# Side-chain swaps in a minibinder against arylalkylamine N-acetyltransferase

The target is arylalkylamine N-acetyltransferase from Tenebrioninae.

Target sequence: MENQILAINDDGSIQYQQLTSKYLEGACEVTKKTVFTSGTMCRFLGVPEDEDALAELTQISRTAAKDGVSVIAIDKTTDKVVAVAINKFLQKSQPFFENFRKTFKNPKSLKIIDFITSSDDHCDLFEHCKVDCLMEILFLGTLPEYRKKGIAKKLCELSVDVAQKLYDGVNVKKCVDGKDLTLEPVPKVVYAIFVSFISQRIGKELGFEIAAERSNRRLELMGQVFENPNSETATTTIEYKMLGKN

Starting binder sequence: MKFNKNIKEMSKEELEEYLQALYSEIKKTYKLMEETEDDDILYDASEFFDKLMDEAAEVYEILYGKPFIPF

Here is the predicted structure of the unmutated complex.
Amino acid sequence: MENQILAINDDGSIQYQQLTSKYLEGACEVTKKTVFTSGTMCRFLGVPEDEDALAELTQISRTAAKDGVSVIAIDKTTDKVVAVAINKFLQKSQPFFENFRKTFKNPKSLKIIDFITSSDDHCDLFEHCKVDCLMEILFLGTLPEYRKKGIAKKLCELSVDVAQKLYDGVNVKKCVDGKDLTLEPVPKVVYAIFVSFISQRIGKELGFEIAAERSNRRLELMGQVFENPNSETATTTIEYKMLGKN
Amino acid sequence: MKFNKNIKEMSKEELEEYLQALYSEIKKTYKLMEETEDDDILYDASEFFDKLMDEAAEVYEILYGKPFIPF
């Protein structure tokens, strides 16, 4: 297992690296405590109060981490994961989310999957960018005590760097489950669904382009209609960054 | 702005006025987020924006019996 440091913050207290087997459980716990507890859609659906939904959604994080392209922030004084970008390759023929649709039983978990996948109904990024493989920044979470330190932006930046290295033919994938990881698949683009002003500002600062912008006035999840008639101030964006040649 | 803990006891007219006040604060808070260059202000405003959206969603559901997306 390669233990290469990707970055360290100015005072040396935060170390950035690719997710490895040592930190897998900590990274999954961070997504549980942040994305699935504090995320607006999860809060709205009552996910934080539903241990079965939390457990199901955390399986998505654990499974996605097996691609070997996720990035973490570690507090050097405690050796604990304090923030994570769970990254996942997507290919047209891959049934990643469909497998969870078939196995999950909790309606809240299924509505979250429908939300994540509904962006494909508004924009086929494979056709938009003319690519056969992309890397999605699927879950981005920072523990509340570690906010305001630029960690989320750094994780997104490093996620793009990891994808760029793979695009350049350098197999930087890191095993989390004992399986050897080959260079393929190689992403051609990094993609994210940004649902907050802060994440959208990160996208702009890192040079992400907007493929689609969806009003939050109306959303349909599992046949249930949700309306926000005054959602003119906030949107959901589908954003991407083409990986460069050379 | 302080959130009202007794929204379930409010009349329809009171809830409608409260919802309009929440929408006004949402717009003001979003504008602050767009304009600030101070990361501390940005993150605090973003947390307040989320709380305003959550409160508006609750009031909306009481008034109209329809789910609301608090984005």

Nothing here was measured in a lab: every structure and every outcome is a computed prediction.

## Phe49Tyr

The first variant swaps Phe49, in the binder's second helix, for tyrosine. The phenylalanine only grazes the target's loop residues Thr233 and Ala234.

The predicted result is a gain in affinity, and this variant becomes the incumbent, the best design so far. Tyr49 is just as loosely placed against those residues, so the contacts do not explain the gain.

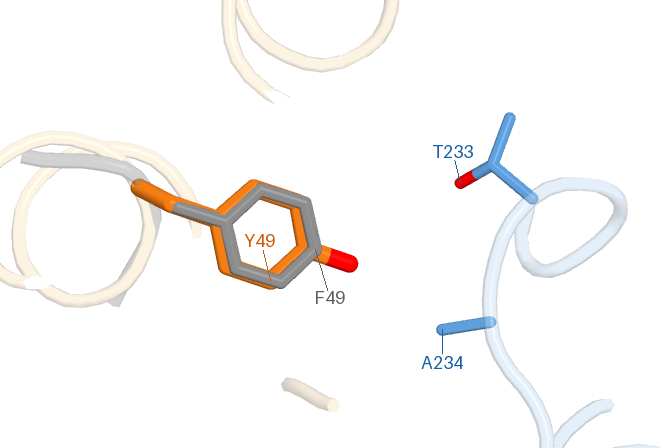
Phe49Tyr beside target Thr233 and Ala234, with the old side chain gray, the new one orange and target residues blue. In every panel, a dashed line is a polar contact in that particular model; some don't hold up in repeat predictions, and the text doesn't count them.

## Asp40Tyr and Phe71Thr

Asp40, in the binder's second helix, lightly brushes target Lys148. The binder's C-terminal Phe71 rests against target Thr40, Met41, Asn216 and Leu219, and its backbone hydrogen-bonds to Asn228.

With Asp40Tyr and Phe71Thr, the binder is expected to bind less tightly, and both swaps are dropped. The pose changes: Tyr40 lies against Lys148, but Thr71 finds no lasting partner. Losing a large hydrophobic anchor is a plausible cause, although the swaps are not separated.

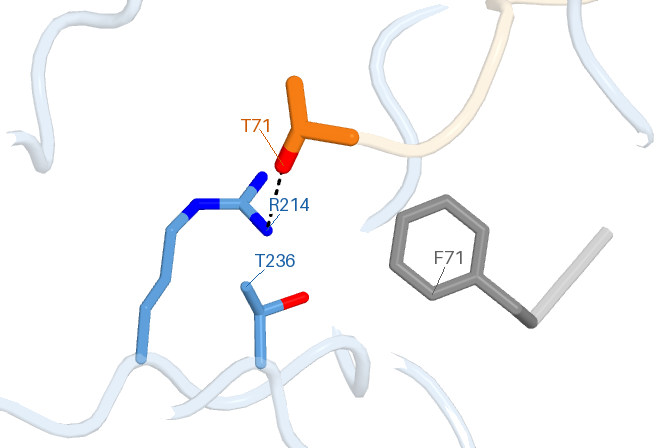
Phe71Thr with target Arg214 and Thr236, the old binder overlaid on the new pose.

## Met53Gln and Phe68Leu

Met53, in the binder's second helix, just reaches the target's loop residue Asn228. Phe68, in the binder's C-terminal tail, leans on the same asparagine.

According to the prediction, Met53Gln with Phe68Leu makes the binder better at holding the target, and both enter the incumbent. Gln53 hydrogen-bonds to Asn228, while Leu68 preserves its contact. Nearby, binder Pro67 gains target Phe44, and binder Ile69 gains target Met41 and Asn228. An amide partner for the asparagine or a better-seated tail could be responsible.

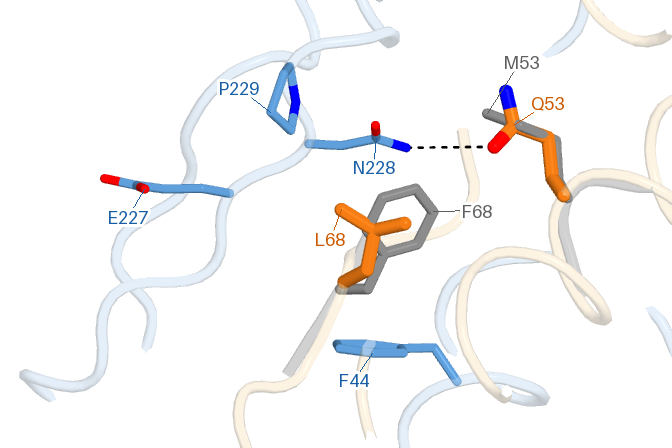
Phe68Leu and Met53Gln with target Phe44, Glu227, Asn228 and Pro229.

## Tyr43Glu and Leu68Gln

Tyr43, in the binder's second helix, lies against target Lys148 and Ile198. Leu68 in the tail touches target Asn228.

Carrying Tyr43Glu and Leu68Gln, the variant is predicted to bind as well as the incumbent, which stays. Glu43 retains both neighbors and hydrogen-bonds to the Lys148 backbone, and Gln68 still meets Asn228. Binder Tyr23 also gains a hydrogen bond to target Asn230. Both swapped sites appear to tolerate polar side chains long enough to preserve contact.

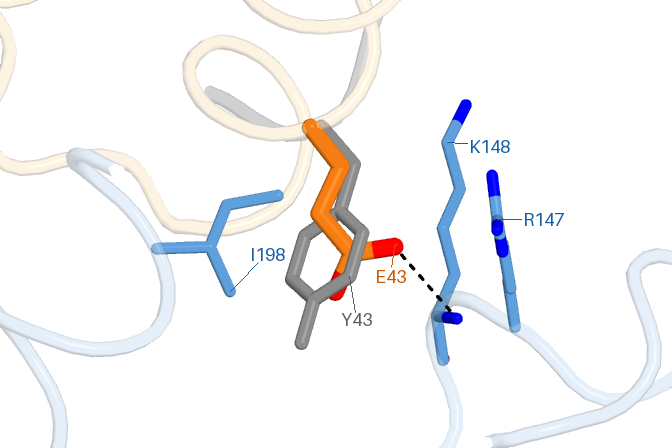
Tyr43Glu with target Arg147, Lys148 and Ile198.

## Tyr43Glu and Pro67Arg

The swap at binder Tyr43, which touches target Lys148 and Ile198, is now paired with Pro67Arg. That tail proline sits against target Phe44 and Phe226.

The prediction shows no real difference in affinity, so neither swap is kept. Glu43 behaves as before. Arg67 gives up Phe226 but stays against Phe44 and hydrogen-bonds to its backbone. Binder Lys66 gains a salt bridge to target Glu227, and binder Tyr23 again bonds to target Asn230. The added polar contacts may merely offset what the rings supplied.

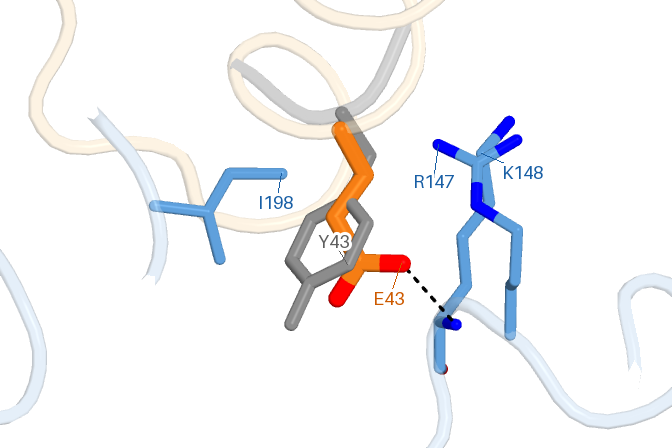
Tyr43Glu with target Arg147, Lys148 and Ile198.

## Phe71Leu

This variant changes only the binder's terminal Phe71, which in the incumbent nestles among target Thr40, Met41, Phe115, Asn216 and Leu219.

With Phe71Leu, the binder is expected to bind less tightly, and phenylalanine stays. Leu71 no longer reaches Phe115 or Leu219. Binder Tyr49 and Gln53 lose hydrogen bonds to target Thr233 and Asn228, respectively, and binder Ile69 loses target Met41. Hydrophobicity alone seems insufficient: the site probably needs the reach and flat face of a ring.

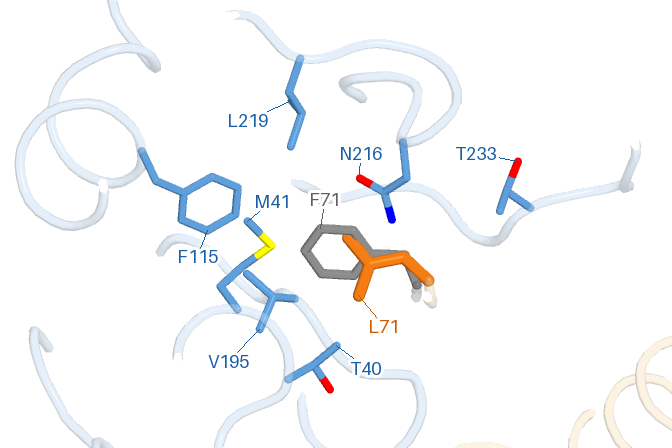
Phe71Leu with target Thr40, Met41, Phe115, Asn216 and Leu219.

## Met33Ile and Pro67Arg

Met33, in the binder's first helix, touches target Phe197 and hydrogen-bonds through its backbone to Arg201. Binder Pro67 lies against target Phe44 and Phe226.

According to the prediction, Met33Ile with Pro67Arg makes the binder better at holding the target, and the pair joins the incumbent. Ile33 keeps Phe197 but not the hydrogen bond. Arg67 again touches Phe44 and bonds to its backbone, and the salt bridge from binder Lys66 to target Glu227 reappears.

Binder Tyr49 gains Phe197 as binder Glu34 and Leu42 lose it, and binder Tyr30 leaves target Thr233. Repacking around Phe197 may help, particularly since Pro67Arg brought no gain alongside Tyr43Glu, but neither swap is tested alone.

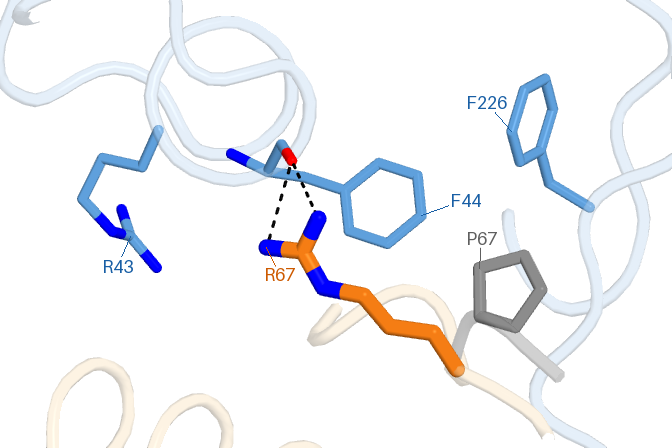
Pro67Arg with target Arg43, Phe44 and Phe226.

## Tyr43Glu and Asp50Asn

Both positions lie in the binder's second helix. Tyr43 now touches target Arg147, Lys148 and Ile198, while Asp50 only skims target Thr40 and Arg43.

The variant with Tyr43Glu and Asp50Asn is predicted to be an equally effective binder and is not adopted. Glu43 trades Arg147 for the hydrogen bond to the Lys148 backbone. Asn50 remains marginal, suggesting that the aspartate's charge contributes little despite the nearby arginine.

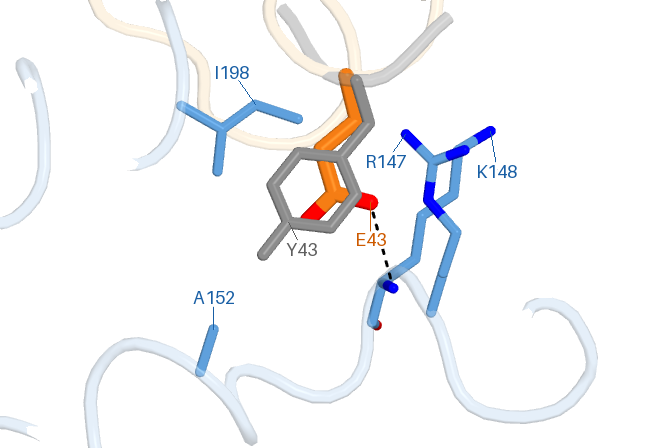
Tyr43Glu with target Arg147, Lys148, Ala152 and Ile198.

## Leu68Gln

Here the only swap is at binder Leu68, the tail residue resting on target Asn228.

Affinity is probably unchanged in the prediction, and leucine is retained. Gln68 touches both Asn228 and Pro229, while binder Lys66 loses its salt bridge to target Glu227. This stretch of target loop seems to accept a polar or nonpolar neighbor of similar size.

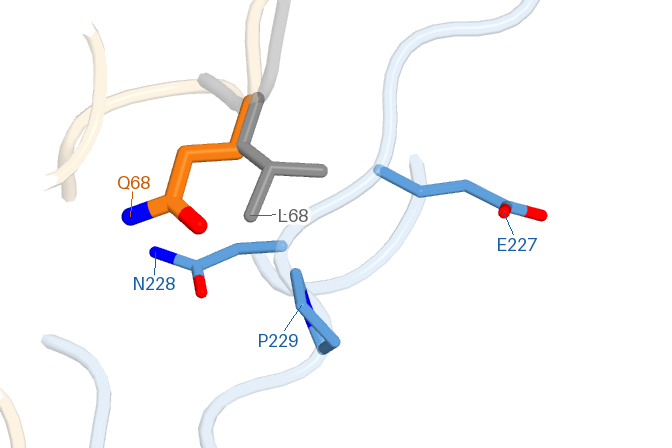
Leu68Gln with target Glu227, Asn228 and Pro229.

## Asp50Asn and Leu68Gln

This variant places amides at binder Asp50, on the fringe of target Thr40 and Arg43, and at binder Leu68, against target Asn228.

With both swaps, the binder is expected to bind just as tightly, so the incumbent stands. Asn50 stays peripheral, and Gln68 again adds Pro229, which binder Tyr60 now also touches. The Lys66 salt bridge again disappears without net cost, suggesting that it is dispensable.

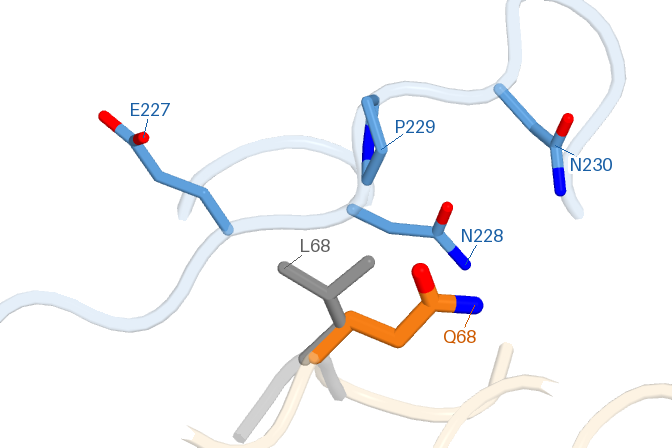
Leu68Gln with target Glu227, Asn228, Pro229 and Asn230.

## Ile69Gln and Phe71Asn

In the binder's tail, Ile69 contacts target Phe44 and the strand residues Leu219, Phe226 and Glu227, while its backbone hydrogen-bonds to Glu227 and Asn228. Binder Phe71 sits among target Thr40, Met41, Phe115 and Asn216, with a backbone bond to Ala234.

According to the prediction, Ile69Gln with Phe71Asn makes the binder worse at holding the target, and both are discarded. Gln69 keeps the isoleucine's contacts and adds hydrogen bonds to the backbone of target Asn216 and Arg217. Asn71 makes only glancing contacts, and binder Lys27 loses target Glu232. The missing ring is the likelier cause, given Phe71Leu, though placing an amide among hydrophobic residues at 69 may also cost something.

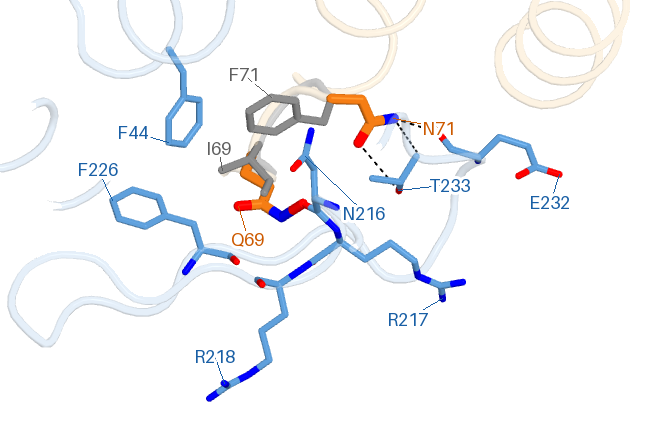
Ile69Gln and Phe71Asn with target Phe44, Asn216, Arg217, Phe226 and Thr233.

## Ser46Ala and Tyr49Phe

These swaps remove hydroxyls from the binder's second helix. Ser46 touches target Ile198, while Tyr49 lies against target Phe197 and hydrogen-bonds to the backbone of Glu232 and Ala234.

The variant is predicted to be as effective a binder as the incumbent, which is kept. Ala46 touches both Phe197 and Ile198. Phe49 loses the hydrogen bonds but contacts Phe197 and Thr233, and binder Gln53 gains bonds to target Ser231 and the Glu232 backbone. These additions may compensate for the tyrosine hydroxyl, whose value seems to depend on its surroundings.

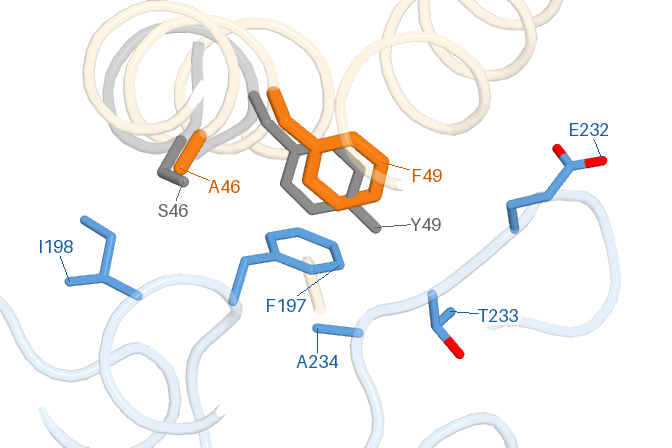
Tyr49Phe and Ser46Ala with target Phe197, Ile198, Glu232, Thr233 and Ala234.

## Tyr43Glu

Binder Tyr43, which lies against target Arg147, Lys148 and Ile198, is now swapped on its own.

The computed affinity shows no real change, and tyrosine stays. Glu43 again keeps Lys148 and Ile198 and bonds to the Lys148 backbone, while binder Lys27 loses target Glu232. Despite the basic neighbors, no salt bridge forms at position 43, which may be why the charge brings no advantage.

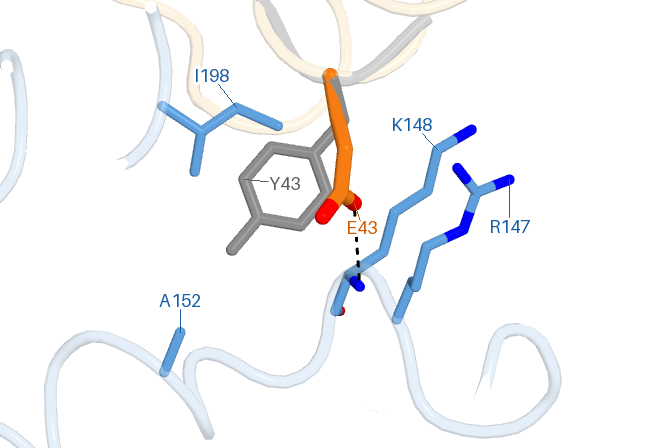
Tyr43Glu with target Arg147, Lys148, Ala152 and Ile198.

## Tyr49Leu

This variant replaces binder Tyr49, which spans target Phe197 and the backbone of Glu232 and Ala234.

With Tyr49Leu, the binder is expected to bind less tightly, and the swap is dropped. Leu49 touches only Phe197. New contacts elsewhere, including binder Tyr30 with target Thr233 and binder Leu42 with Phe197, do not make up the difference. Phenylalanine was tolerated alongside Ser46Ala and still reached the target loop, so the ring probably matters more than the hydroxyl.

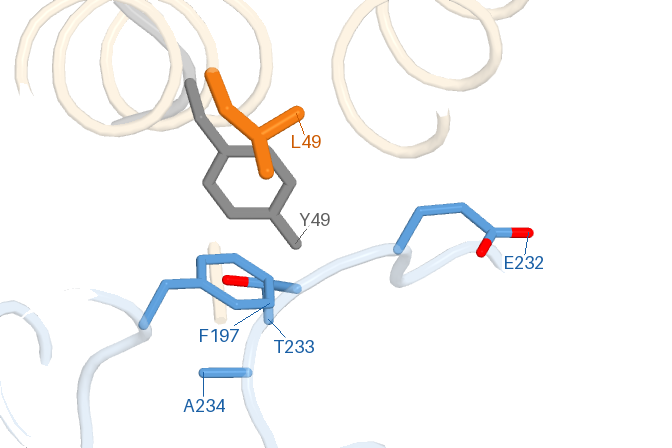
Tyr49Leu with target Phe197, Glu232, Thr233 and Ala234.

## Lys2Glu

Lys2Glu reverses a charge in the binder's N-terminal loop, where the lysine makes no persistent contact with the target.

According to the prediction, the binder is no better or worse at holding the target, and the swap is not kept. Binder Tyr30 gains target Thr233, but Glu2 itself stays clear of the interface, probably too far away for its charge to matter.

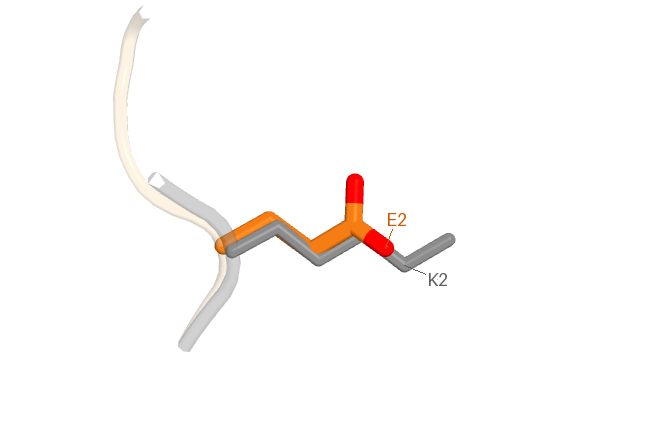
Lys2Glu, with no target residue close enough to be drawn.

## Asp39Ala

Asp39, in the binder's second helix, sits near another negative charge, target Glu205.

The Asp39Ala variant is predicted to bind equally well, leaving the incumbent in place. Ala39 has no stable target partner, and binder Tyr30 again picks up target Thr233. Any repulsion between the acids was probably weak, perhaps screened by water.

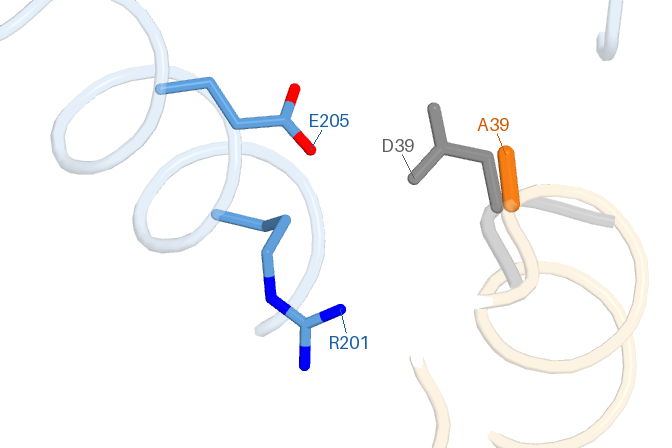
Asp39Ala with target Arg201 and Glu205.

## Glu37Gln

Glu37, in the loop between the binder's first and second helices, makes only slight contact with target Arg201.

The prediction gives no real difference in affinity, and glutamate stays. Gln37 is equally peripheral, suggesting that the opposite charges were too loosely paired to contribute much.

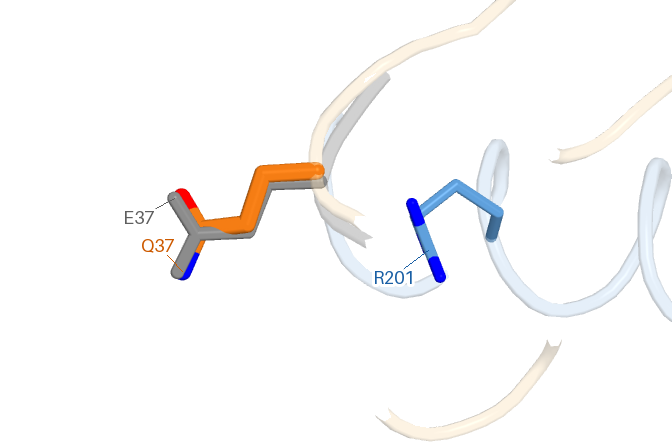
Glu37Gln with target Arg201.

## The best design

The best design carries Met33Ile, Phe49Tyr, Met53Gln, Pro67Arg and Phe68Leu. It is predicted to bind far better than the starting design, with a confidently modelled interface.

Final binder sequence: MKFNKNIKEMSKEELEEYLQALYSEIKKTYKLIEETEDDDILYDASEFYDKLQDEAAEVYEILYGKRLIPF

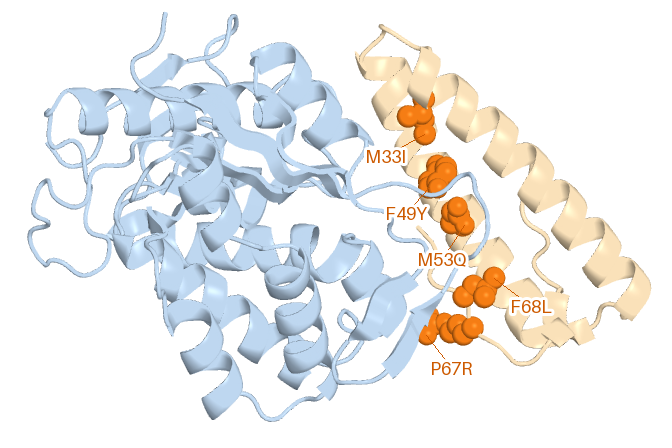
The final complex, with the target pale blue, the binder pale orange and the side chains that differ from the start as orange spheres.

## What the predictions favor against this target

The predictions favor aromatic side chains at binder positions 71 and 49. Phe71 fills the site formed by target Thr40, Met41, Phe115 and Asn216, and every variant replacing it fares worse. Tyr49 links target Phe197 to the loop around Glu232 and Ala234, where phenylalanine can serve alongside Ala46 but leucine falls short.

Around these anchors, binder Ile69 covers target Phe44, Leu219 and Phe226 and pairs its backbone with Glu227. Binder Tyr30, Ile33, Leu42 and Ser46 cover target Phe197 and Ile198. Ile33 with Arg67, and Gln53 with Leu68, are favored as pairs, with individual contributions unresolved. Salt bridges from binder Asp44 to target Lys148 and binder Asp54 to target Arg43 appear in both the starting and final designs but are untested.

Binder position 43 accepts tyrosine or glutamate, and position 68 accepts leucine or glutamine. Charge changes at binder positions 2, 37, 39 and 50 bring no predicted benefit. The swaps to avoid are those that replace the ring at 49 or 71 with a smaller, nonaromatic side chain.